The target is a bacterial GST N-terminal domain-containing protein.

Target sequence: MSSTRLVIGNKNFSSWSMRPWLLLKHFEIPFEEVNVALYQRNTAEKLGPLSPSLKVPALLHHETTVWDSMAICEYVSEALLDGKGWPASPRKRATARSVCAEIHAEFANLKKDWPMNCKASVDLSVSEPIAEEIARIDAIWSCCRRKHGLGGEYLYGRFSIADCMSAPIALVLRSYGAELSAGAQRYADTLLAHPAVQEWISQGQAEEDPDTAMPFASSM

Starting minibinder: MSPLLRRVEAEEAGEWLVIQYVLIVADGPKEARVERLLALIKEAGEAFGPNEDFDSTRRKAEALLQ

Predicted starting complex, target first:
């Protein structure tokens, strides 16, 4: 029996948890969800024995612990998928990693101001930093689809880690009313139609709203 | 207290405050809810000290009252 557990936060809010979760779901890798409610007084205490970073997601696979969504996706591809989490072509795979690294490292304004909220459907004002980040996402998606998308409907044709990294962005852009070019919008719609993405959204929408009490206390 | 634990708590407080802002906008902002959020941001600042995430959310919340 495989001992694979993915430690995730609330599906409604945790975009980083969604990324490796989608990879496991798409490739039908059996795993147990270990759900830790975020924004509670005891969240960090619950994460201590599960996640060395005190953040989600974290993967527990046999005696190996992996944290950080990108590291988890790389581990899953290598250890569980024989490399099939990435495009087979070395050239496509190199650019897919570049896209994932950029999504991982950049877009701070989107991450801060347009957080995942599966229940949200509201047009937020688009600040200049947000507009610049949306334009960069649009350029990435449009360029990759045009150059690398032959043979399938996902960013590099068939589903890969690049789609896992992109899916939470597609959700937040829809939730907050972003406008995209036609090609980028078609790709976002493809991601949002994926059955695993739909499952995540449905389950996130069913979660109770967070406790309105402040999640932090004086704990020194 | 672990510096990592305190940092994680401050980050989670910032995220929670942003989610409260988004929920207020989604439901149609009401002055009482916005004032409650502003009070929570002040409490977060007192608990964790100055933080750009708290400041950014405060500015957005204040804009809802104008």
């Amino acid at each position: 029996m495989s001992s694979t557990r993915l430690v995730i936060g609330n599906k409604n809010f945790s975009s980083w948890s969604m990324r490796p979760w989608l990879l496991l779901k798409h490739f039908e890798i059996p795993f147990e969800e270990v759900n830790v409610a975020l924004y509670q007084r005891n969240t960090a205490e619950k994460l201590g024995p599960l996640s060395p970073s005190l953040k989600v997601p974290a993967l527990l696979h046999h005696e190996t612990t992996v944290w950080d969504s990108m590291a988890i996706c790389e581990y899953v591809s290598e250890a569980l998928l024989d490399g099939k989490g990435w495009p087979a072509s070395p050239r496509k795979r190199a650019t897919a990693r570049s896209v994932c690294a950029e999504i991982h490292a950049e877009f701070a304004n989107l991450k801060k101001d347009w957080p995942m909220n599966c229940k949200a459907s509201v047009d937020l004002s688009v600040s200049e930093p947000i507009a610049e980040e949306i334009a960069r996402i649009d350029a990435i998606w449009s360029c990759c689809r045009r150059k690398h998308g032959l043979g399938g409907e996902y960013l590099y044709g068939r589903f890969s880690i690049a789609d896992c990294m992109s899916a939470p962005i597609a959700l937040v852009l829809r939730s907050y009313g972003a406008e995209l070019s036609a090609g980028a919008q078609r790709y976002a719609d493809t991601l949002l139609a994926h059955p695993a993405v739909q499952e995540w959204i449905s389950q996130g929408q069913a979660e109770e709203d967070p406790d309105t009490a402040m999640p932090f206390a004086s704990s020194m | 207290m672990s510096p990592l634990l305190r940092r994680v708590e401050a980050e989670e407080a910032g995220e929670w405050l942003v989610i409260q802002y988004v929920l207020i906008v989604a439901d149609g902002p009401k002055e009482a809810r916005v004032e409650r959020l502003l009070a929570l941001i002040k409490e977060a600042g007192e608990a964790f000290g100055p933080n750009e995430d708290f400041d950014s959310t405060r500015r957005k919340a204040e804009a809802l009252l104008q």

All structures here are computer models, and every effect on binding is predicted from them rather than measured.

## Round 1: W16L

With W16L in place, the target is predicted to be engaged far worse than by the parent, the best design so far (here, the starting one). On binder helix 1, W16 lies against target Y39 and T212 through P215, and hydrogen-bonds to the backbone of target D211. The leucine variant has no reliable pose, probably because leucine can neither span that surface nor donate that bond.

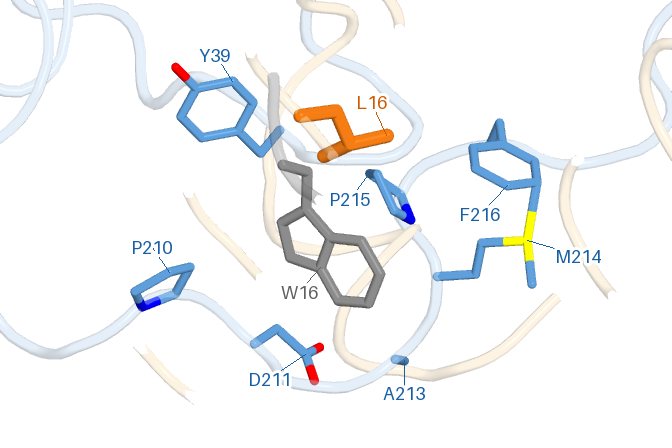
W16L overlaid on the parent's pose, with the old side chain gray, the new one orange and target residues, including Y39, D211 and M214, blue. Here and below, any dashes link polar atoms that lie close in one sampled model; the discussion ignores those that don't recur across predictions.

## Round 2: E12W

The E12W variant's modelled grip on the target is far looser than before. E12, on helix 1, only grazes target Y39 and T43, yet with tryptophan the binder cannot be placed with confidence. A light contact may still leave little room for a large ring.

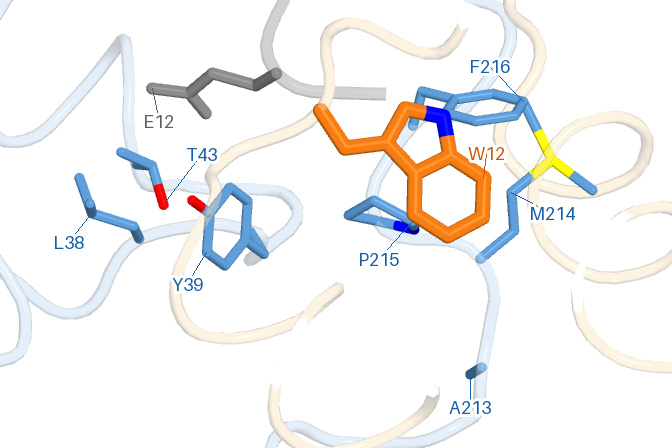
E12W on the parent's pose, near target L38, Y39 and T43.

## Round 3: Q20V

The predicted binding outlook for Q20V is strongly negative. Q20 of helix 1 just brushes target P210, which hardly explains why the variant finds no dependable pose. Valine's branched side chain is less suited to a helix, and that may contribute.

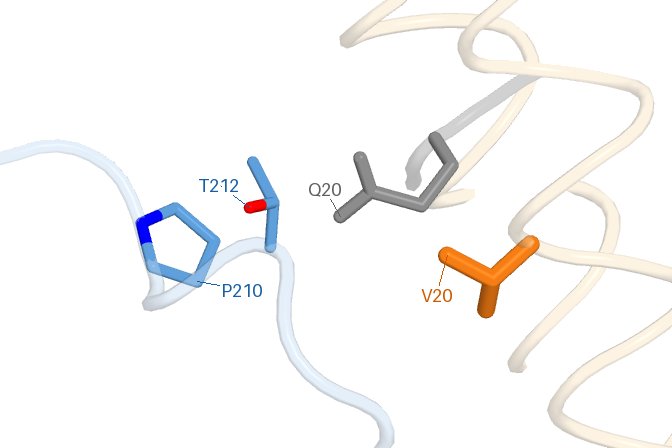
Q20V on the parent's pose, near target P210 and T212.

## Round 4: M1F/R7W/V8W/V18W

With M1F/R7W/V8W/V18W in place, computed engagement is far worse than the parent's. M1 and R7 have no lasting target contact, while V8 and V18 of helix 1 rest on target L54 and P115, respectively. The variant's placement is uncertain. Tryptophans may overfill the valine sites, but no one mutation can be blamed.

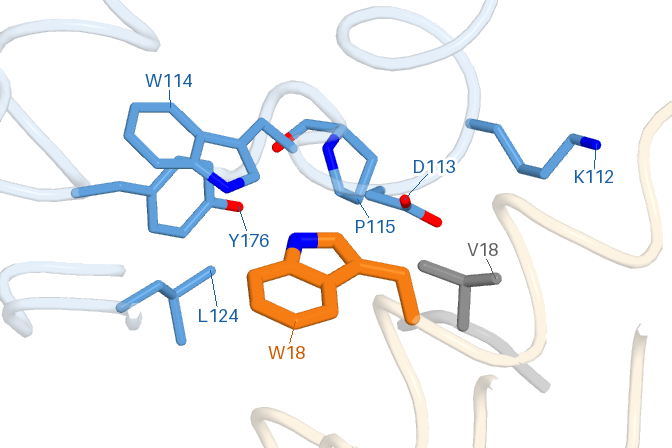
V18W on the parent's pose, near target D113, P115 and Y176.

## Round 5: L5W

The L5W variant's grip is predicted to be much looser. L5, early in helix 1, lightly touches target A44 and L54. No convincing pose survives the change, perhaps because the rigid indole is too bulky here.

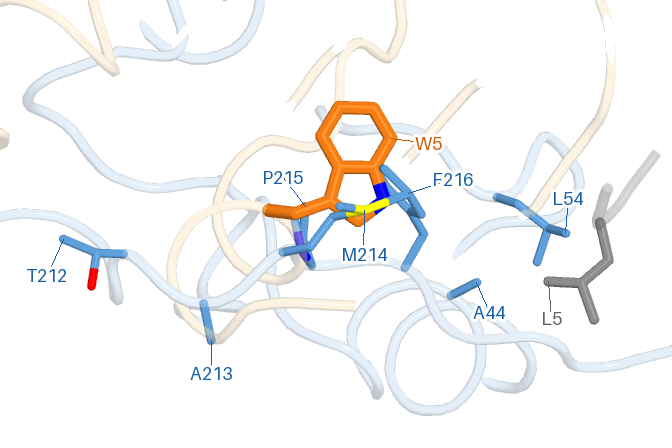
L5W on the parent's pose, with target residues including A44 and L54.

## Round 6: E43P

For E43P, the computed binding outlook is strongly negative. E43 leans on target M214 from helix 2, whereas the variant has no settled position. Proline lacks the backbone hydrogen that helices rely on, so it probably distorts helix 2 as well as removing that contact.

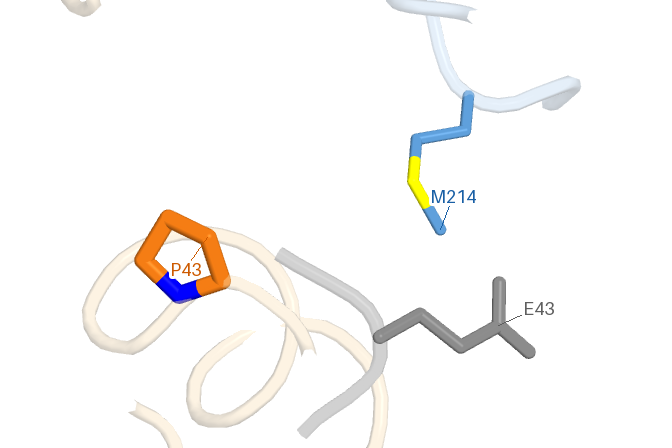
E43P on the parent's pose, beside target M214.

## Round 7: A47R

With A47R in place, the target is expected to be engaged far worse. The small A47 of helix 2 sits against target F216, and the arginine variant docks unreliably. A long, charged side chain seems a poor fit where a methyl group meets the ring.

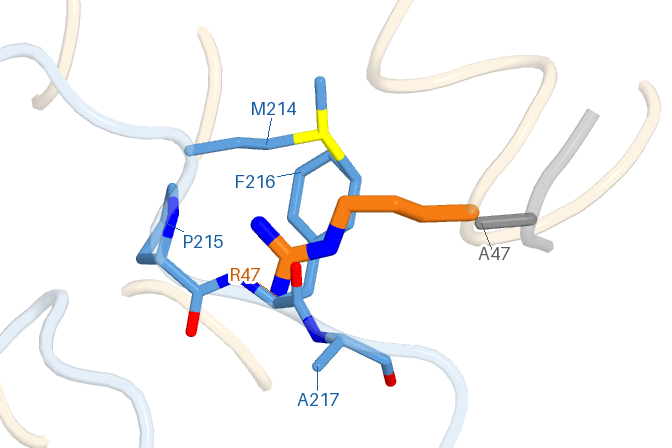
A47R on the parent's pose, near target M214 through A217.

## Round 8: M1W

The M1W variant's modelled grip is looser than before, though the drop is smaller than in earlier rounds. M1, in the binder's opening loop, holds no steady contact, and the variant lacks a trustworthy pose. The contacts do not explain the loss.

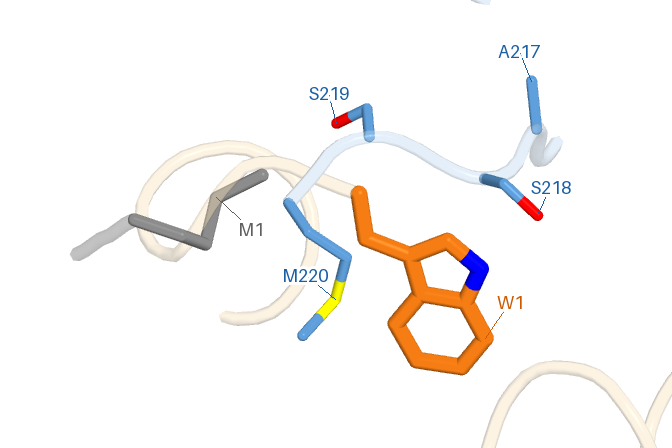
M1W on the parent's pose, near target A217 through M220.

## Round 9: F48I

F48I has a strongly negative predicted binding outlook. F48 of helix 2 meets target F216, pairing two aromatic rings, and with isoleucine the complex becomes uncertain. Hydrophobicity alone appears insufficient here. The starting design is still the parent.

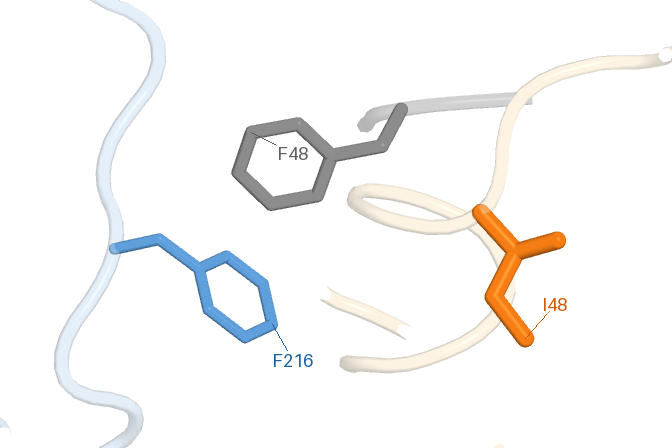
F48I on the parent's pose, beside target F216.

## Round 10: R36Q

With R36Q in place, the target is predicted to be engaged better than by the parent. R36 on helix 2 skims target T212, while Q36 makes no persistent contact. No new interaction explains the gain, though shedding a long, charged side chain at the rim may help. R36Q is carried forward.

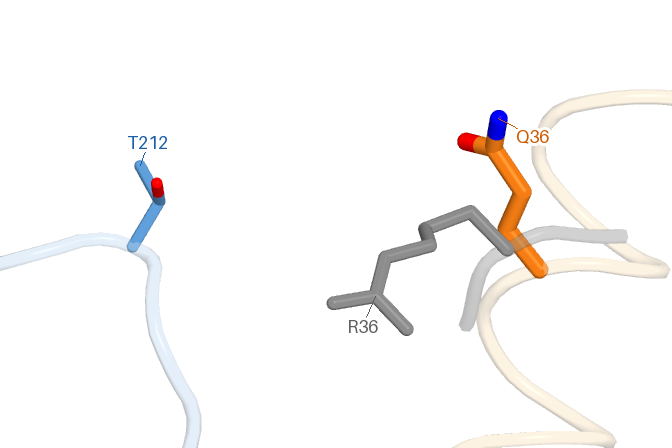
R36Q, shown with target T212.

## Round 11: L5E

The L5E variant's computed grip is far looser than before. In the new parent, L5 nestles against target A44 and L54, but glutamate leaves no well-defined pose. In this sequence context, a charge beside those nonpolar residues may be costly. The parent keeps L5.

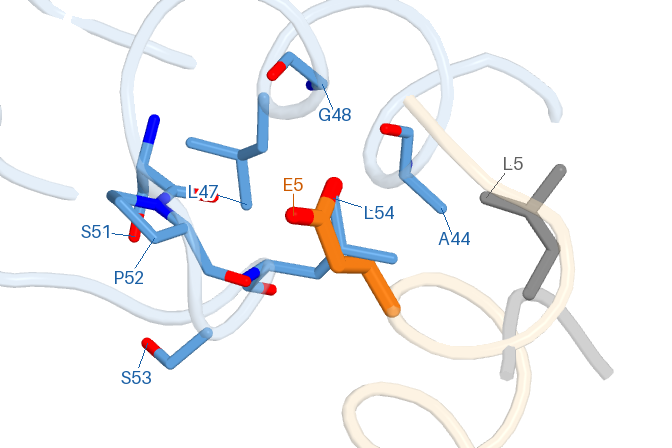
L5E on the parent's pose, near target A44, P52 and L54.

## Round 12: E9M

The predicted binding outlook for E9M is positive. E9 of helix 1 grazes target R41, and M9 keeps that touch while also brushing target P215 and S219. Elsewhere, binder L5 gains contact with target E45, and binder V18 with target D113. A flexible, uncharged side chain may let the helix settle more closely. E9M joins the parent.

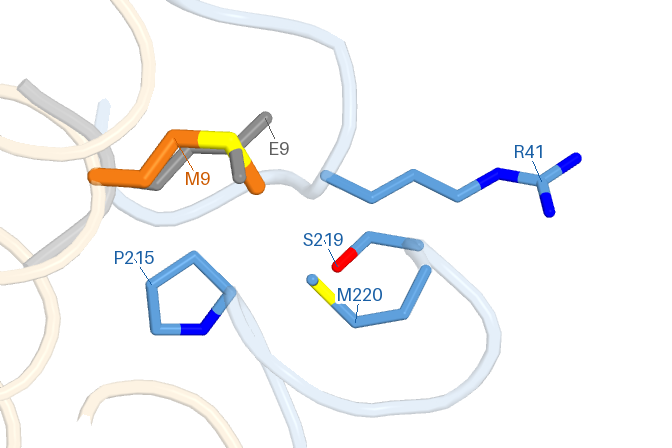
E9M among target R41, P215, S219 and M220.

## Round 13: L23M

With L23M in place, modelled engagement is better than the parent's. Both side chains make only glancing contact with target N117 from helix 1. Binder L5 loses its packing with target A44 and E45, as does binder V25 with target L124, so the contacts leave the gain unexplained. L23M is kept.

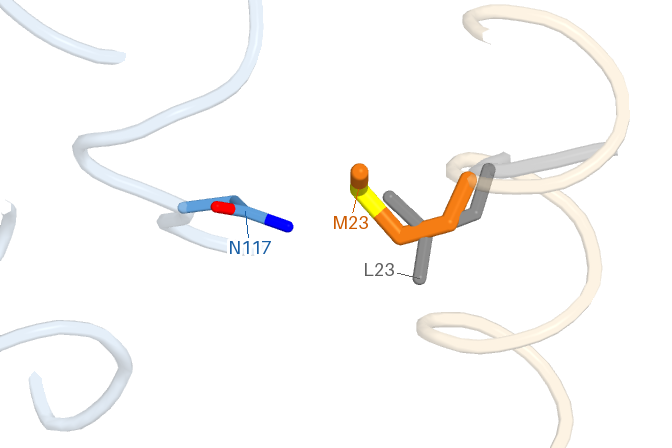
L23M beside target N117.

## Round 14: E12Q

The E12Q variant's predicted grip is about the same as before. Like glutamate, Q12 lies against target Y39 and hydrogen-bonds to its backbone, suggesting that the charge is dispensable. Its packing with target T43 lapses, as does the salt bridge from binder D53 to target K112. The parent is unchanged.

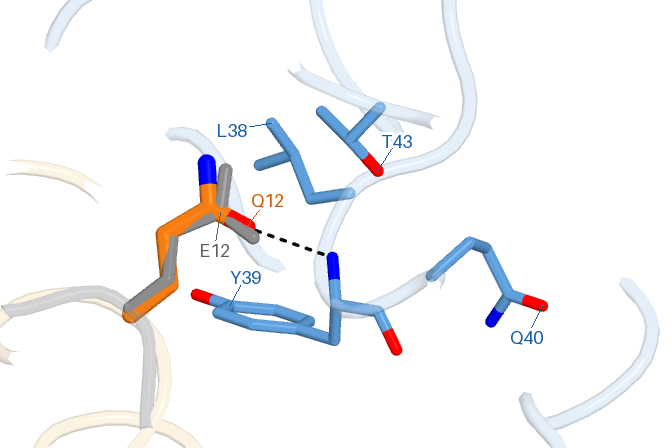
E12Q among target L38, Y39, Q40 and T43.

## Round 15: F48G

For F48G, the computed binding outlook is strongly negative. Glycine removes the ring that meets target F216 and may also loosen helix 2, and no credible pose remains. Together with F48I, this suggests a need for an aromatic side chain. F48 stays.

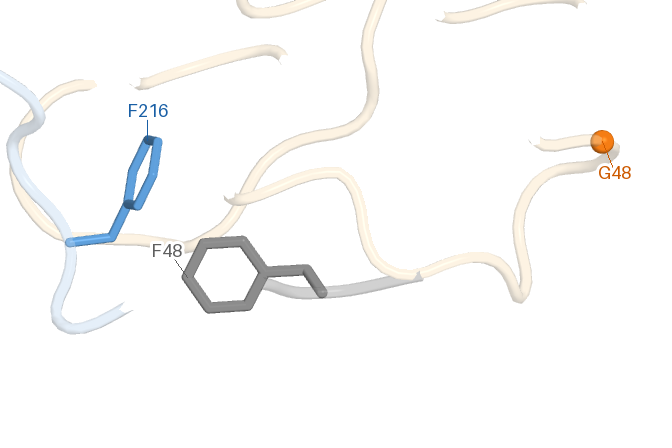
F48G on the parent's pose, beside target F216.

## Round 16: L5E/E12Q/A26Q/L40N

With L5E/E12Q/A26Q/L40N in place, the target is predicted to be engaged better than by the parent. On helix 1, A26 touches only target V122, whereas Q26 also reaches A120 and hydrogen-bonds to the S121 backbone. On helix 2, L40N trades packing against target M214 for a hydrogen bond to the T212 backbone. Q12 preserves the contacts of E12, and E5 adds target A44 to the L54 contact of L5.

Elsewhere, binder M9 gains target T43 and A44, and binder Q20 gains target T212. Binder E43 and A44 lose target F216, and the salt bridge from binder D53 to target K112 disappears.

The new backbone hydrogen bonds are a plausible source of the gain, but neither A26Q nor L40N is tested alone. By itself, E12Q is predicted to be neutral and L5E very harmful, so a mutation's effect can evidently depend on its companions. All four are carried forward.

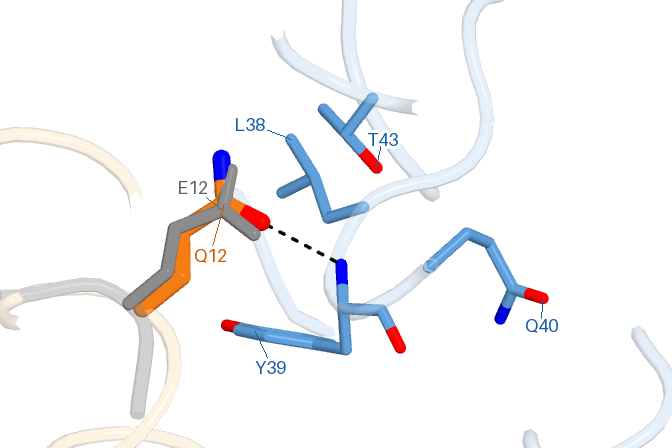
E12Q within the combined variant, among target L38, Y39, Q40 and T43.

## Round 17: R6I/E11Q/I19N/F48Y

The R6I/E11Q/I19N/F48Y variant's modelled grip is about as tight as before. On helix 1, R6I gives up a faint touch on target M220, and E11Q turns a salt bridge with target K55 into a hydrogen bond. I19N retains target F13 and P115, loses Y39 and adds a hydrogen bond to N117, while binder M23 loses target F13. Y48 still meets target F216, consistent with an aromatic preference. Gains and losses may cancel, and the parent is retained.

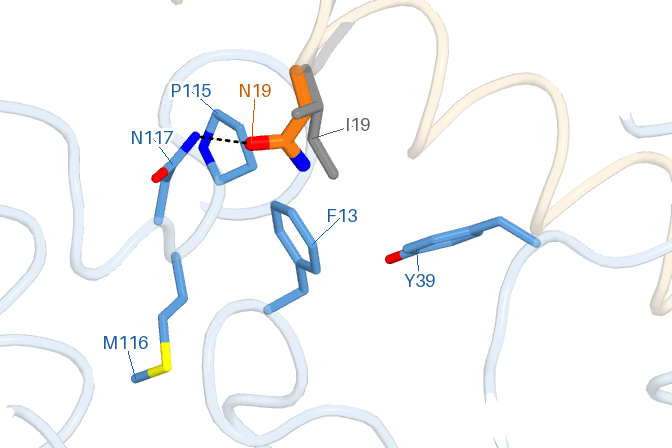
I19N among target F13, Y39, P115 and N117.

## The final design

The best design is the round 16 variant, L5E/E9M/E12Q/L23M/A26Q/R36Q/L40N relative to the start. It is predicted to bind far better than the starting design, with a confidently modelled interface.

Final sequence: MSPLERRVMAEQAGEWLVIQYVMIVQDGPKEARVEQLLANIKEAGEAFGPNEDFDSTRRKAEALLQ

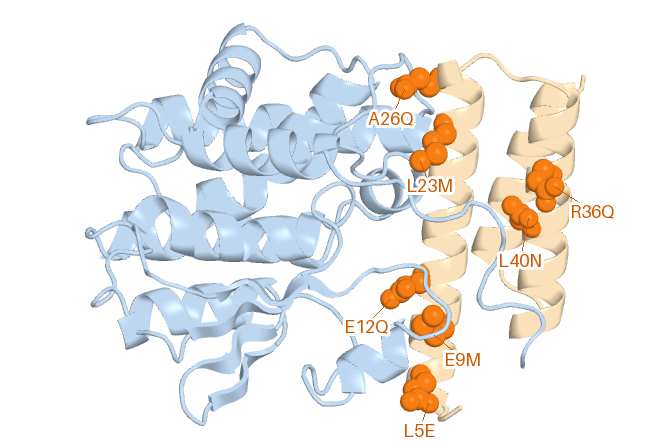
The final complex, with the target pale blue, the binder pale orange and side chains that differ from the start as orange spheres.

## What this target wants

The predictions favor an interface carried mainly by binder helix 1. They prefer tryptophan to leucine at position 16, which finally lies against target F13, Y39, P210 and T212. Modest nonpolar side chains accompany it: binder L4 and V8 on target L54, and binder V18, I19 and V22 on target P115. Methionine is favored at binder positions 9 and 23, and on helix 2, an aromatic ring at position 48 facing target F216.

The favored design also directs polar side chains at the target's backbone: glutamine (or equally glutamate) at binder position 12 toward Y39, glutamine at 26 toward S121 and asparagine at 40 toward T212, the last two supported only as part of a group. Binder E11 and K60 form salt bridges with target K55 and D113, and glutamine is preferred to arginine at binder position 36.

The predictions argue against tryptophan at binder positions 1, 5 and 12, valine at 20, proline at 43, arginine at 47 and loss of the ring at 48. Glutamate at 5 fares well only alongside other mutations.